# Minibinder mutations against a Nocardia sigma-70 region 4 protein

## The starting design

The starting design is a 64-residue, three-helix minibinder modelled against an RNA polymerase sigma-70 region 4 domain-containing protein from Nocardia. All structures and changes in binding described here come from computational prediction, with nothing measured at the bench.

Target sequence: MPVVSPVVRVSGDISLVDCPPRSVRLPLPAADVLTAAARGRRPAIAELLRFTRVFVTGYCRAGLGTIRLSDELAVQVCEAVVGGWPAAHAAGRDFLEFAYSTARRAVRVCRYEVPSCSPLTPLTDLQREIVTLRVVLGLSVSETAAALRIPMLEVHRDSGRALKTLSARPHRRIA

Starting binder sequence: MEYEELKKKVEKEIKEHAKEAGLEGLKPLVEYFFEFFDRFKDEADLRFYANFLKRLIDLIAENQ

The binder meets the target with helices 2 and 3. On helix 2, Y32, F33 and F36 gather around the target's C117–P119 loop, L26 and L29 lie against target S167 and L166, and E35 forms a salt bridge with target R173.

Helix 3 begins with D45, F48 and Y49 near the target's R61–I67 stretch. Further along, F52, L56, L59 and I60 cover a largely hydrophobic surface that includes target V131, V135, V136 and L163. Binder R47, N51 and K54 face the target's N-terminal loop at V17 and C19.

Each design below is made from, and compared with, the working design, meaning the best one up to that point.

## E13D + L59G

E13D + L59G is predicted to be severely damaging, and the binder can no longer be placed reliably on the target. In the starting design, E13 on helix 1 has no consistent partner, whereas L59 on helix 3 rests against target R134, V135 and L163. Glycine removes that hydrophobic side chain and favors a helix much less. L59G is therefore the likelier cause, although the design does not separate the mutations. Neither is kept.

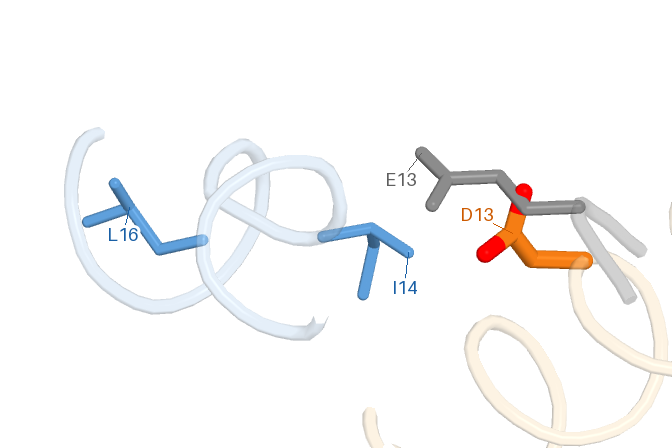
E13D near target I14 and L16, with the old side chain in gray, the new one in orange and target residues in blue. Here and below, any dashes link polar atoms that lie close in one sampled model; some don't hold up in repeat predictions, and the text doesn't count them.

## D45Q

On its own, D45Q is predicted to be advantageous. D45, near the start of helix 3, lies against target I67 and hydrogen-bonds to its backbone. Q45 bonds to the backbone of target G65 instead, and the binder settles into a different position. Binder A44 now meets I67 and F48 reaches target A62, while N63 leaves target L163.

Glutamine is longer and uncharged, and it can donate a hydrogen bond as well as accept one, which may suit the exposed backbone of this loop. The D45Q variant becomes the working design.

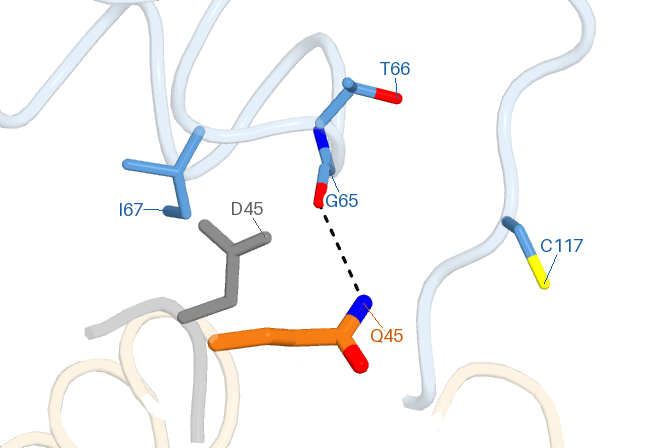
D45Q beside target G65, T66, I67 and C117.

## L29I + Y49F

The pair L29I + Y49F is also predicted to be advantageous. On helix 2, I29 keeps the leucine's contact with target L166 and adds S167. On helix 3, Y49 touches only target P119 in the working design, having lost its starting hydrogen bonds, while F49 touches both P119 and G65. Binder Y32 also gains target P122.

A hydroxyl with no partner on the target may be dispensable, and a reshaped aliphatic side chain may fit the target helix more closely. Either could account for the gain, and both mutations are carried forward.

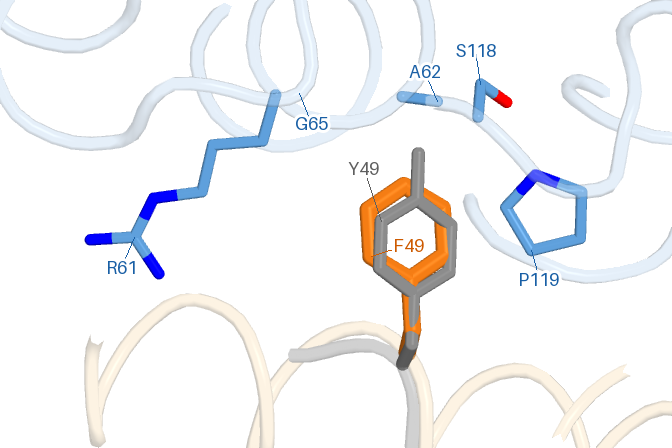
Y49F among target R61, A62, G65, S118 and P119.

## V10P

V10P is predicted to be highly damaging, leaving no dependable model of the complex. V10 sits within helix 1 and, in the working design, touches target V17. Proline lacks the backbone NH that a helix needs for hydrogen bonding, so a distorted helix 1 is a plausible cause beyond any loss of that contact. Valine stays.

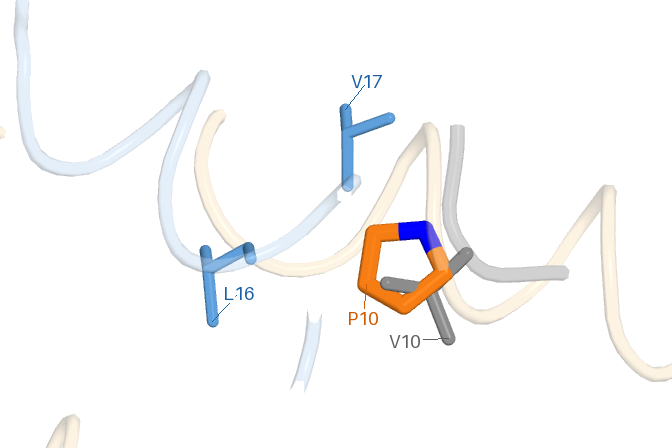
V10P next to target L16 and V17.

## R39L + R47F

With R39L + R47F, the predicted effect is severely damaging and the binding position becomes uncertain. R39 on helix 2 has no regular contact with the target, while R47 on helix 3 lies against target V17. Both mutations trade a flexible, charged side chain for a hydrophobic one. That could disturb the binder's own surface or its fit to the target's N-terminal loop, but the contacts do not settle which. Both arginines remain.

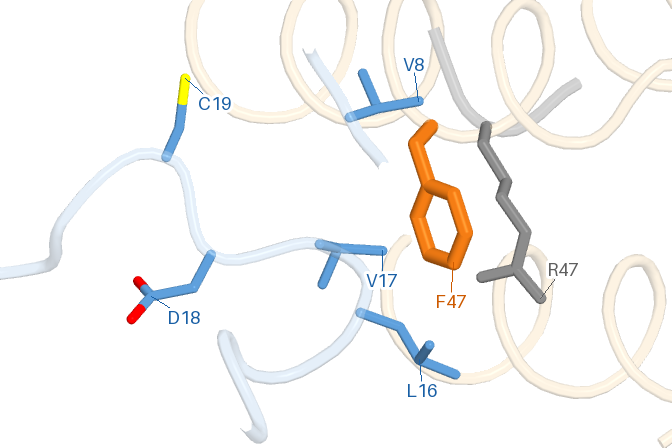
R47F with target V8, L16, V17, D18 and C19.

## I60T

I60T is predicted to be tolerated, with no clear change either way. I60, late in helix 3, touches target L163, and the smaller, more polar threonine gives up that contact. Elsewhere, binder Q45 picks up target I67 and binder D58 meets target R22. Either the L163 contact contributes little or these additions offset it. The working design keeps I60.

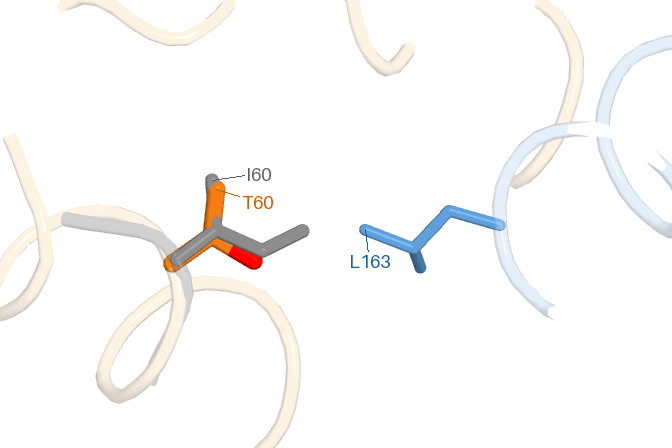
I60T opposite target L163.

## F36Q

Prediction marks F36Q as strongly damaging. The F36 ring on helix 2 spans target C117, S118 and P119, whereas glutamine only grazes C117. The binder moves and its Y32 loses target P122. New hydrogen bonds from binder E13 to target S15 and the L16 backbone do not make up the difference.

The target loop appears to need a broad nonpolar face here, which a flexible amide cannot supply. F36 is retained.

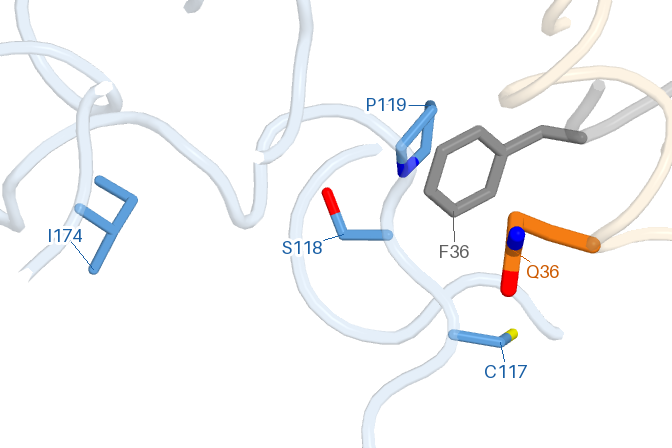
F36Q with target C117, S118, P119 and I174.

## F49L

F49L, too, is predicted to be very damaging. F49 bridges target G65 and P119, but leucine holds on to neither. As the binder repositions, its Y32 trades target P122 for H171 and its F52 loses target L120, although F40 and Q45 gain target T66 and I67.

Since leucine is also hydrophobic, that property alone seems insufficient at position 49. The reach and flat shape of an aromatic ring probably help it span the two target loops. The mutation is dropped.

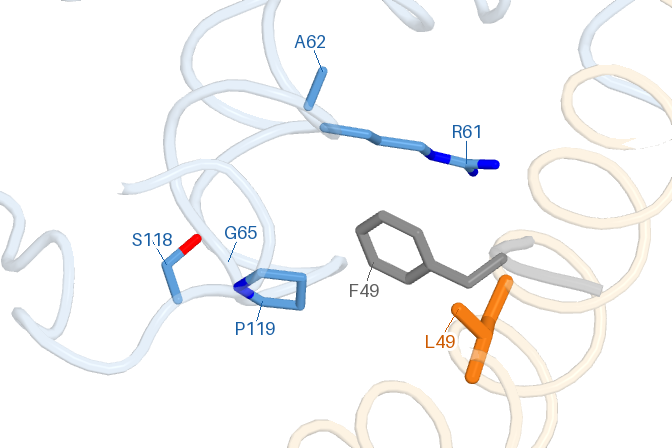
F49L amid target R61, A62, G65, S118 and P119.

## E13A + I29A

E13A + I29A is predicted to be deeply damaging, with no trustworthy placement of the binder. In the working design, E13 touches target L16 and I29 lies against target L166 and S167. Alanine shortens both side chains to a methyl group. Losing hydrophobic bulk at position 29 is a reasonable explanation, but the share due to E13A is unknown. The working design is unchanged.

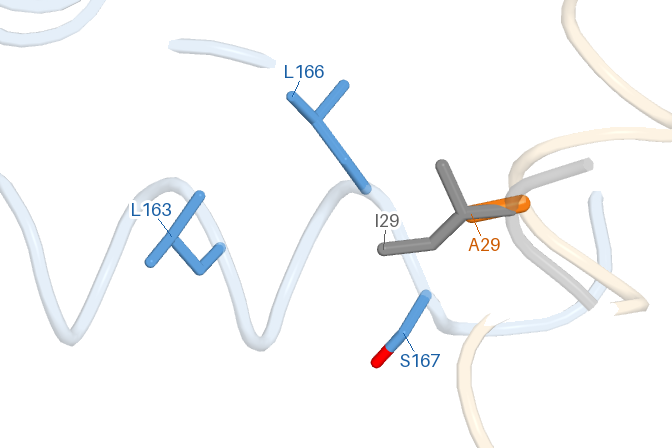
I29A facing target L163, L166 and S167.

## D42N + R47H

The combination D42N + R47H is predicted to be heavily damaging. D42, in the loop before helix 3, only brushes target I67, and R47 touches target V17. Neither replacement keeps a lasting contact. The binder moves, and the start of helix 3 loses much of its hold: A44 leaves target I67, Q45 loses its hydrogen bond to target G65, and F49 also leaves G65. Binder F33 does gain target L120.

Both designs that replace R47 fare badly, which hints that its length or charge matters, but each includes another mutation. D42 and R47 stay.

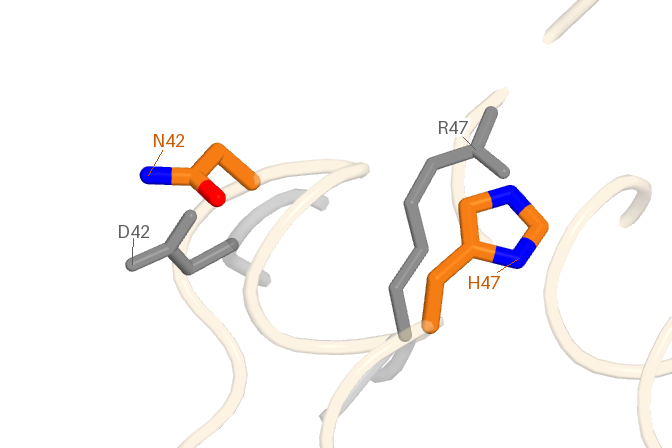
R47H and D42N, with the old binder overlaid on the new pose and no target residue near enough to be drawn.

## P28G

The single mutation P28G is predicted to be markedly damaging. P28, early in helix 2, rests on target S167, and glycine has no side chain to take its place. Binder I29 also loses S167, and the more distant F49 loses target G65.

Proline often fits well in the first turn of a helix, where it restricts the backbone. Glycine may loosen this segment as well as remove a contact surface. P28 is kept.

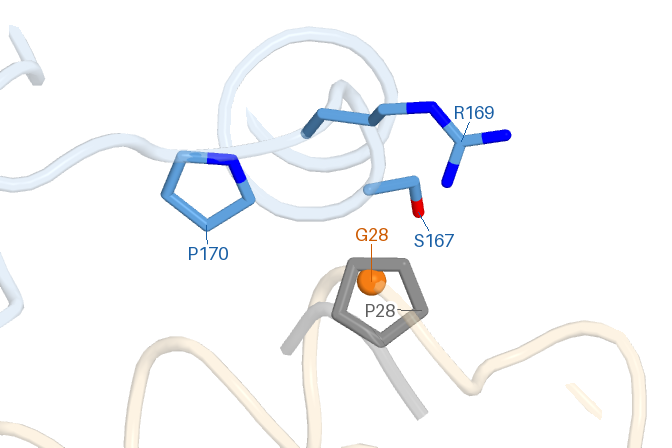
P28G near target S167, R169 and P170.

## F48E

For F48E, the prediction is severely damaging, and no credible bound arrangement emerges. F48 on helix 3 sits against target R61, A62 and V136. Glutamate might in principle pair with R61, but it removes the ring and puts a charge beside nonpolar side chains. The site seems to value hydrophobic coverage over a possible salt bridge, and the working design retains F48.

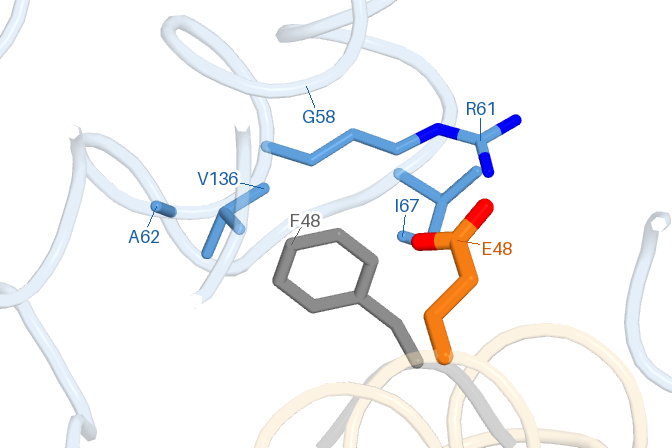
F48E overlaid on the earlier design's pose, with target G58, R61, A62, I67 and V136.

## F40W + F49W

Together, F40W + F49W are predicted to be advantageous. At the end of helix 2, F40 makes only marginal contact with target C117, while W40 lies against target P119. W49 keeps P119 and exchanges G65 for target A62 and L120. The binder adjusts its position, and its Y32 loses target P122.

The larger rings plausibly fill more of the space around P119, and proline is a good partner for aromatic faces. This fits the poor result with leucine at position 49, although neither tryptophan is tested alone. Both enter the working design.

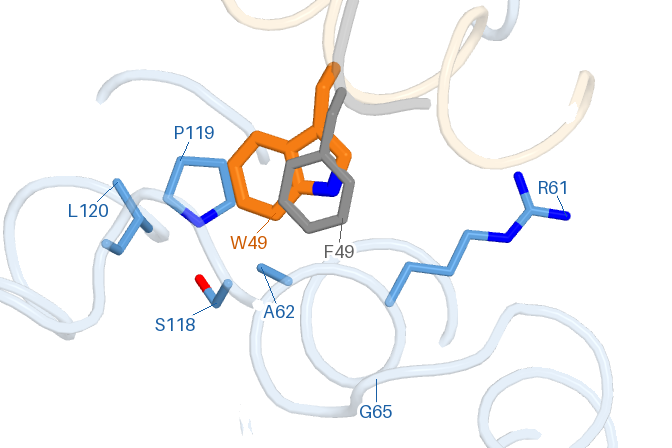
F49W with target R61, A62, G65, S118, P119 and L120.

## Y32I + L56A

Y32I + L56A is predicted to be damaging. In the working design, Y32 lies against target P119 and hydrogen-bonds to its backbone. Isoleucine can make no such side-chain bond and touches target P170 instead as the binder moves. L56 spans target V135 and L163, but alanine reaches only V135. Each mutation removes a plausible source of stability, so the loss cannot be assigned to one. Neither is adopted.

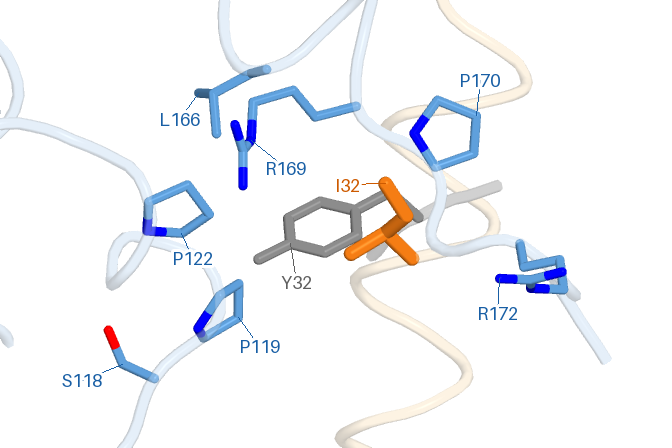
Y32I with target S118, P119, P122, L166, R169, P170 and R172.

## E13Q + F52Y

The predicted effect of E13Q + F52Y is damaging. E13 touches and hydrogen-bonds to target S15, while Q13 switches to L16 and its backbone. Y52 keeps the phenylalanine's contacts with target V131, V135 and V136, adds L120 and T132, and hydrogen-bonds to both the side chain and backbone of T132. The binder reseats, with gains for Y32, W49 and N51, but its F48 loses target V136.

The added contacts do not explain the decline. Burying a hydroxyl in this hydrophobic patch may cost more than its bonds return, though E13Q could also contribute. The working design keeps E13 and F52.

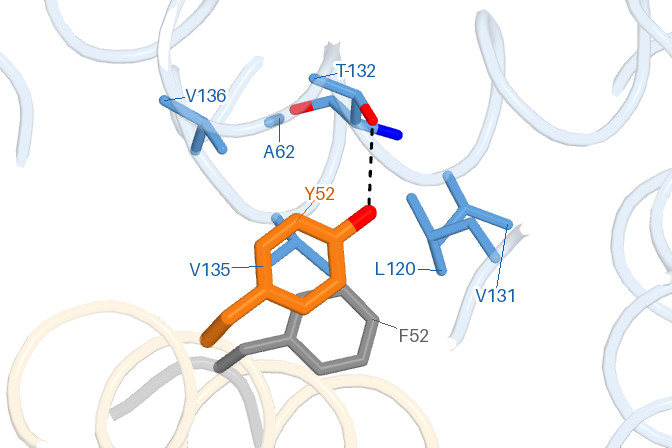
F52Y among target A62, L120, V131, T132, V135 and V136.

## E13R + I60V

E13R + I60V is predicted to be tolerated, faring about as well as the working design. R13 gives up the hydrogen bond to target S15 and only skims target I14, while V60 retains just a faint contact with target L163. The binder moves so that its Y32 meets target L166, and its E35 touches target H171 and bonds to the R172 backbone.

Tolerance of a charge reversal suggests that position 13 is peripheral, and the result at position 60 agrees with I60T. With no gain, the mutations are not carried forward.

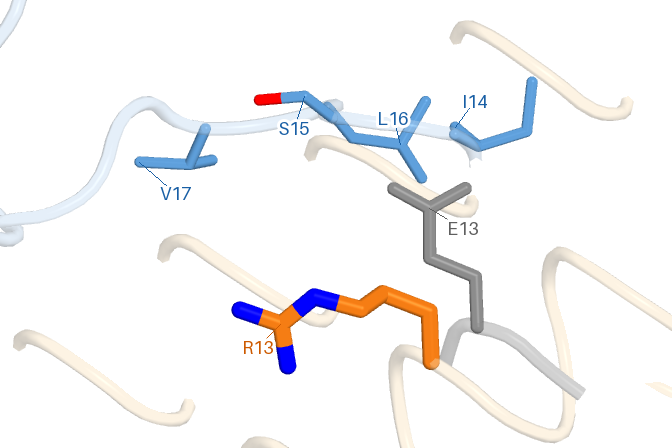
E13R alongside target I14, S15, L16 and V17.

## The final design

The best design overall carries L29I + F40W + D45Q + Y49W. It is predicted to bind far better than the starting design, and its interface is modelled with confidence.

Final binder sequence: MEYEELKKKVEKEIKEHAKEAGLEGLKPIVEYFFEFFDRWKDEAQLRFWANFLKRLIDLIAENQ

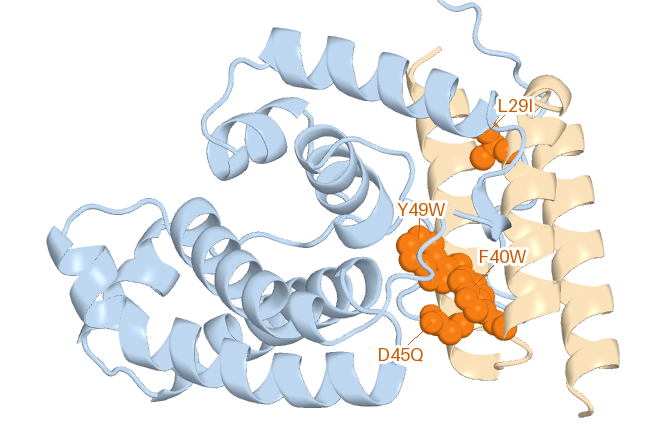
The final complex, with the target in pale blue, the binder in pale orange and the side chains that differ from the start as orange spheres.

## What this target wants from a binder

The predictions favor aromatic side chains around the target's C117–L120 loop and the neighboring R61, A62 and V136 surface. Single mutations give the clearest support for binder F36, F48 and a ring at position 49. Tryptophans at 40 and 49 are favored as a pair. At the edges, the predictions favor Q45 against the backbone of target G65 and P28 against target S167.

Paired mutations give less certain support for keeping Y32 and R47, an unmodified phenyl ring at 52, and sizeable aliphatic side chains at 29, 56 and 59, which cover target L166, L163, V135 and R134. Positions 13 and 60 appear more forgiving.

The predictions argue against polar or charged replacements for the central rings, shrinking the main hydrophobic side chains, glycine at 28 and proline within helix 1. Extra contacts or hydrogen bonds do not by themselves ensure better predicted binding.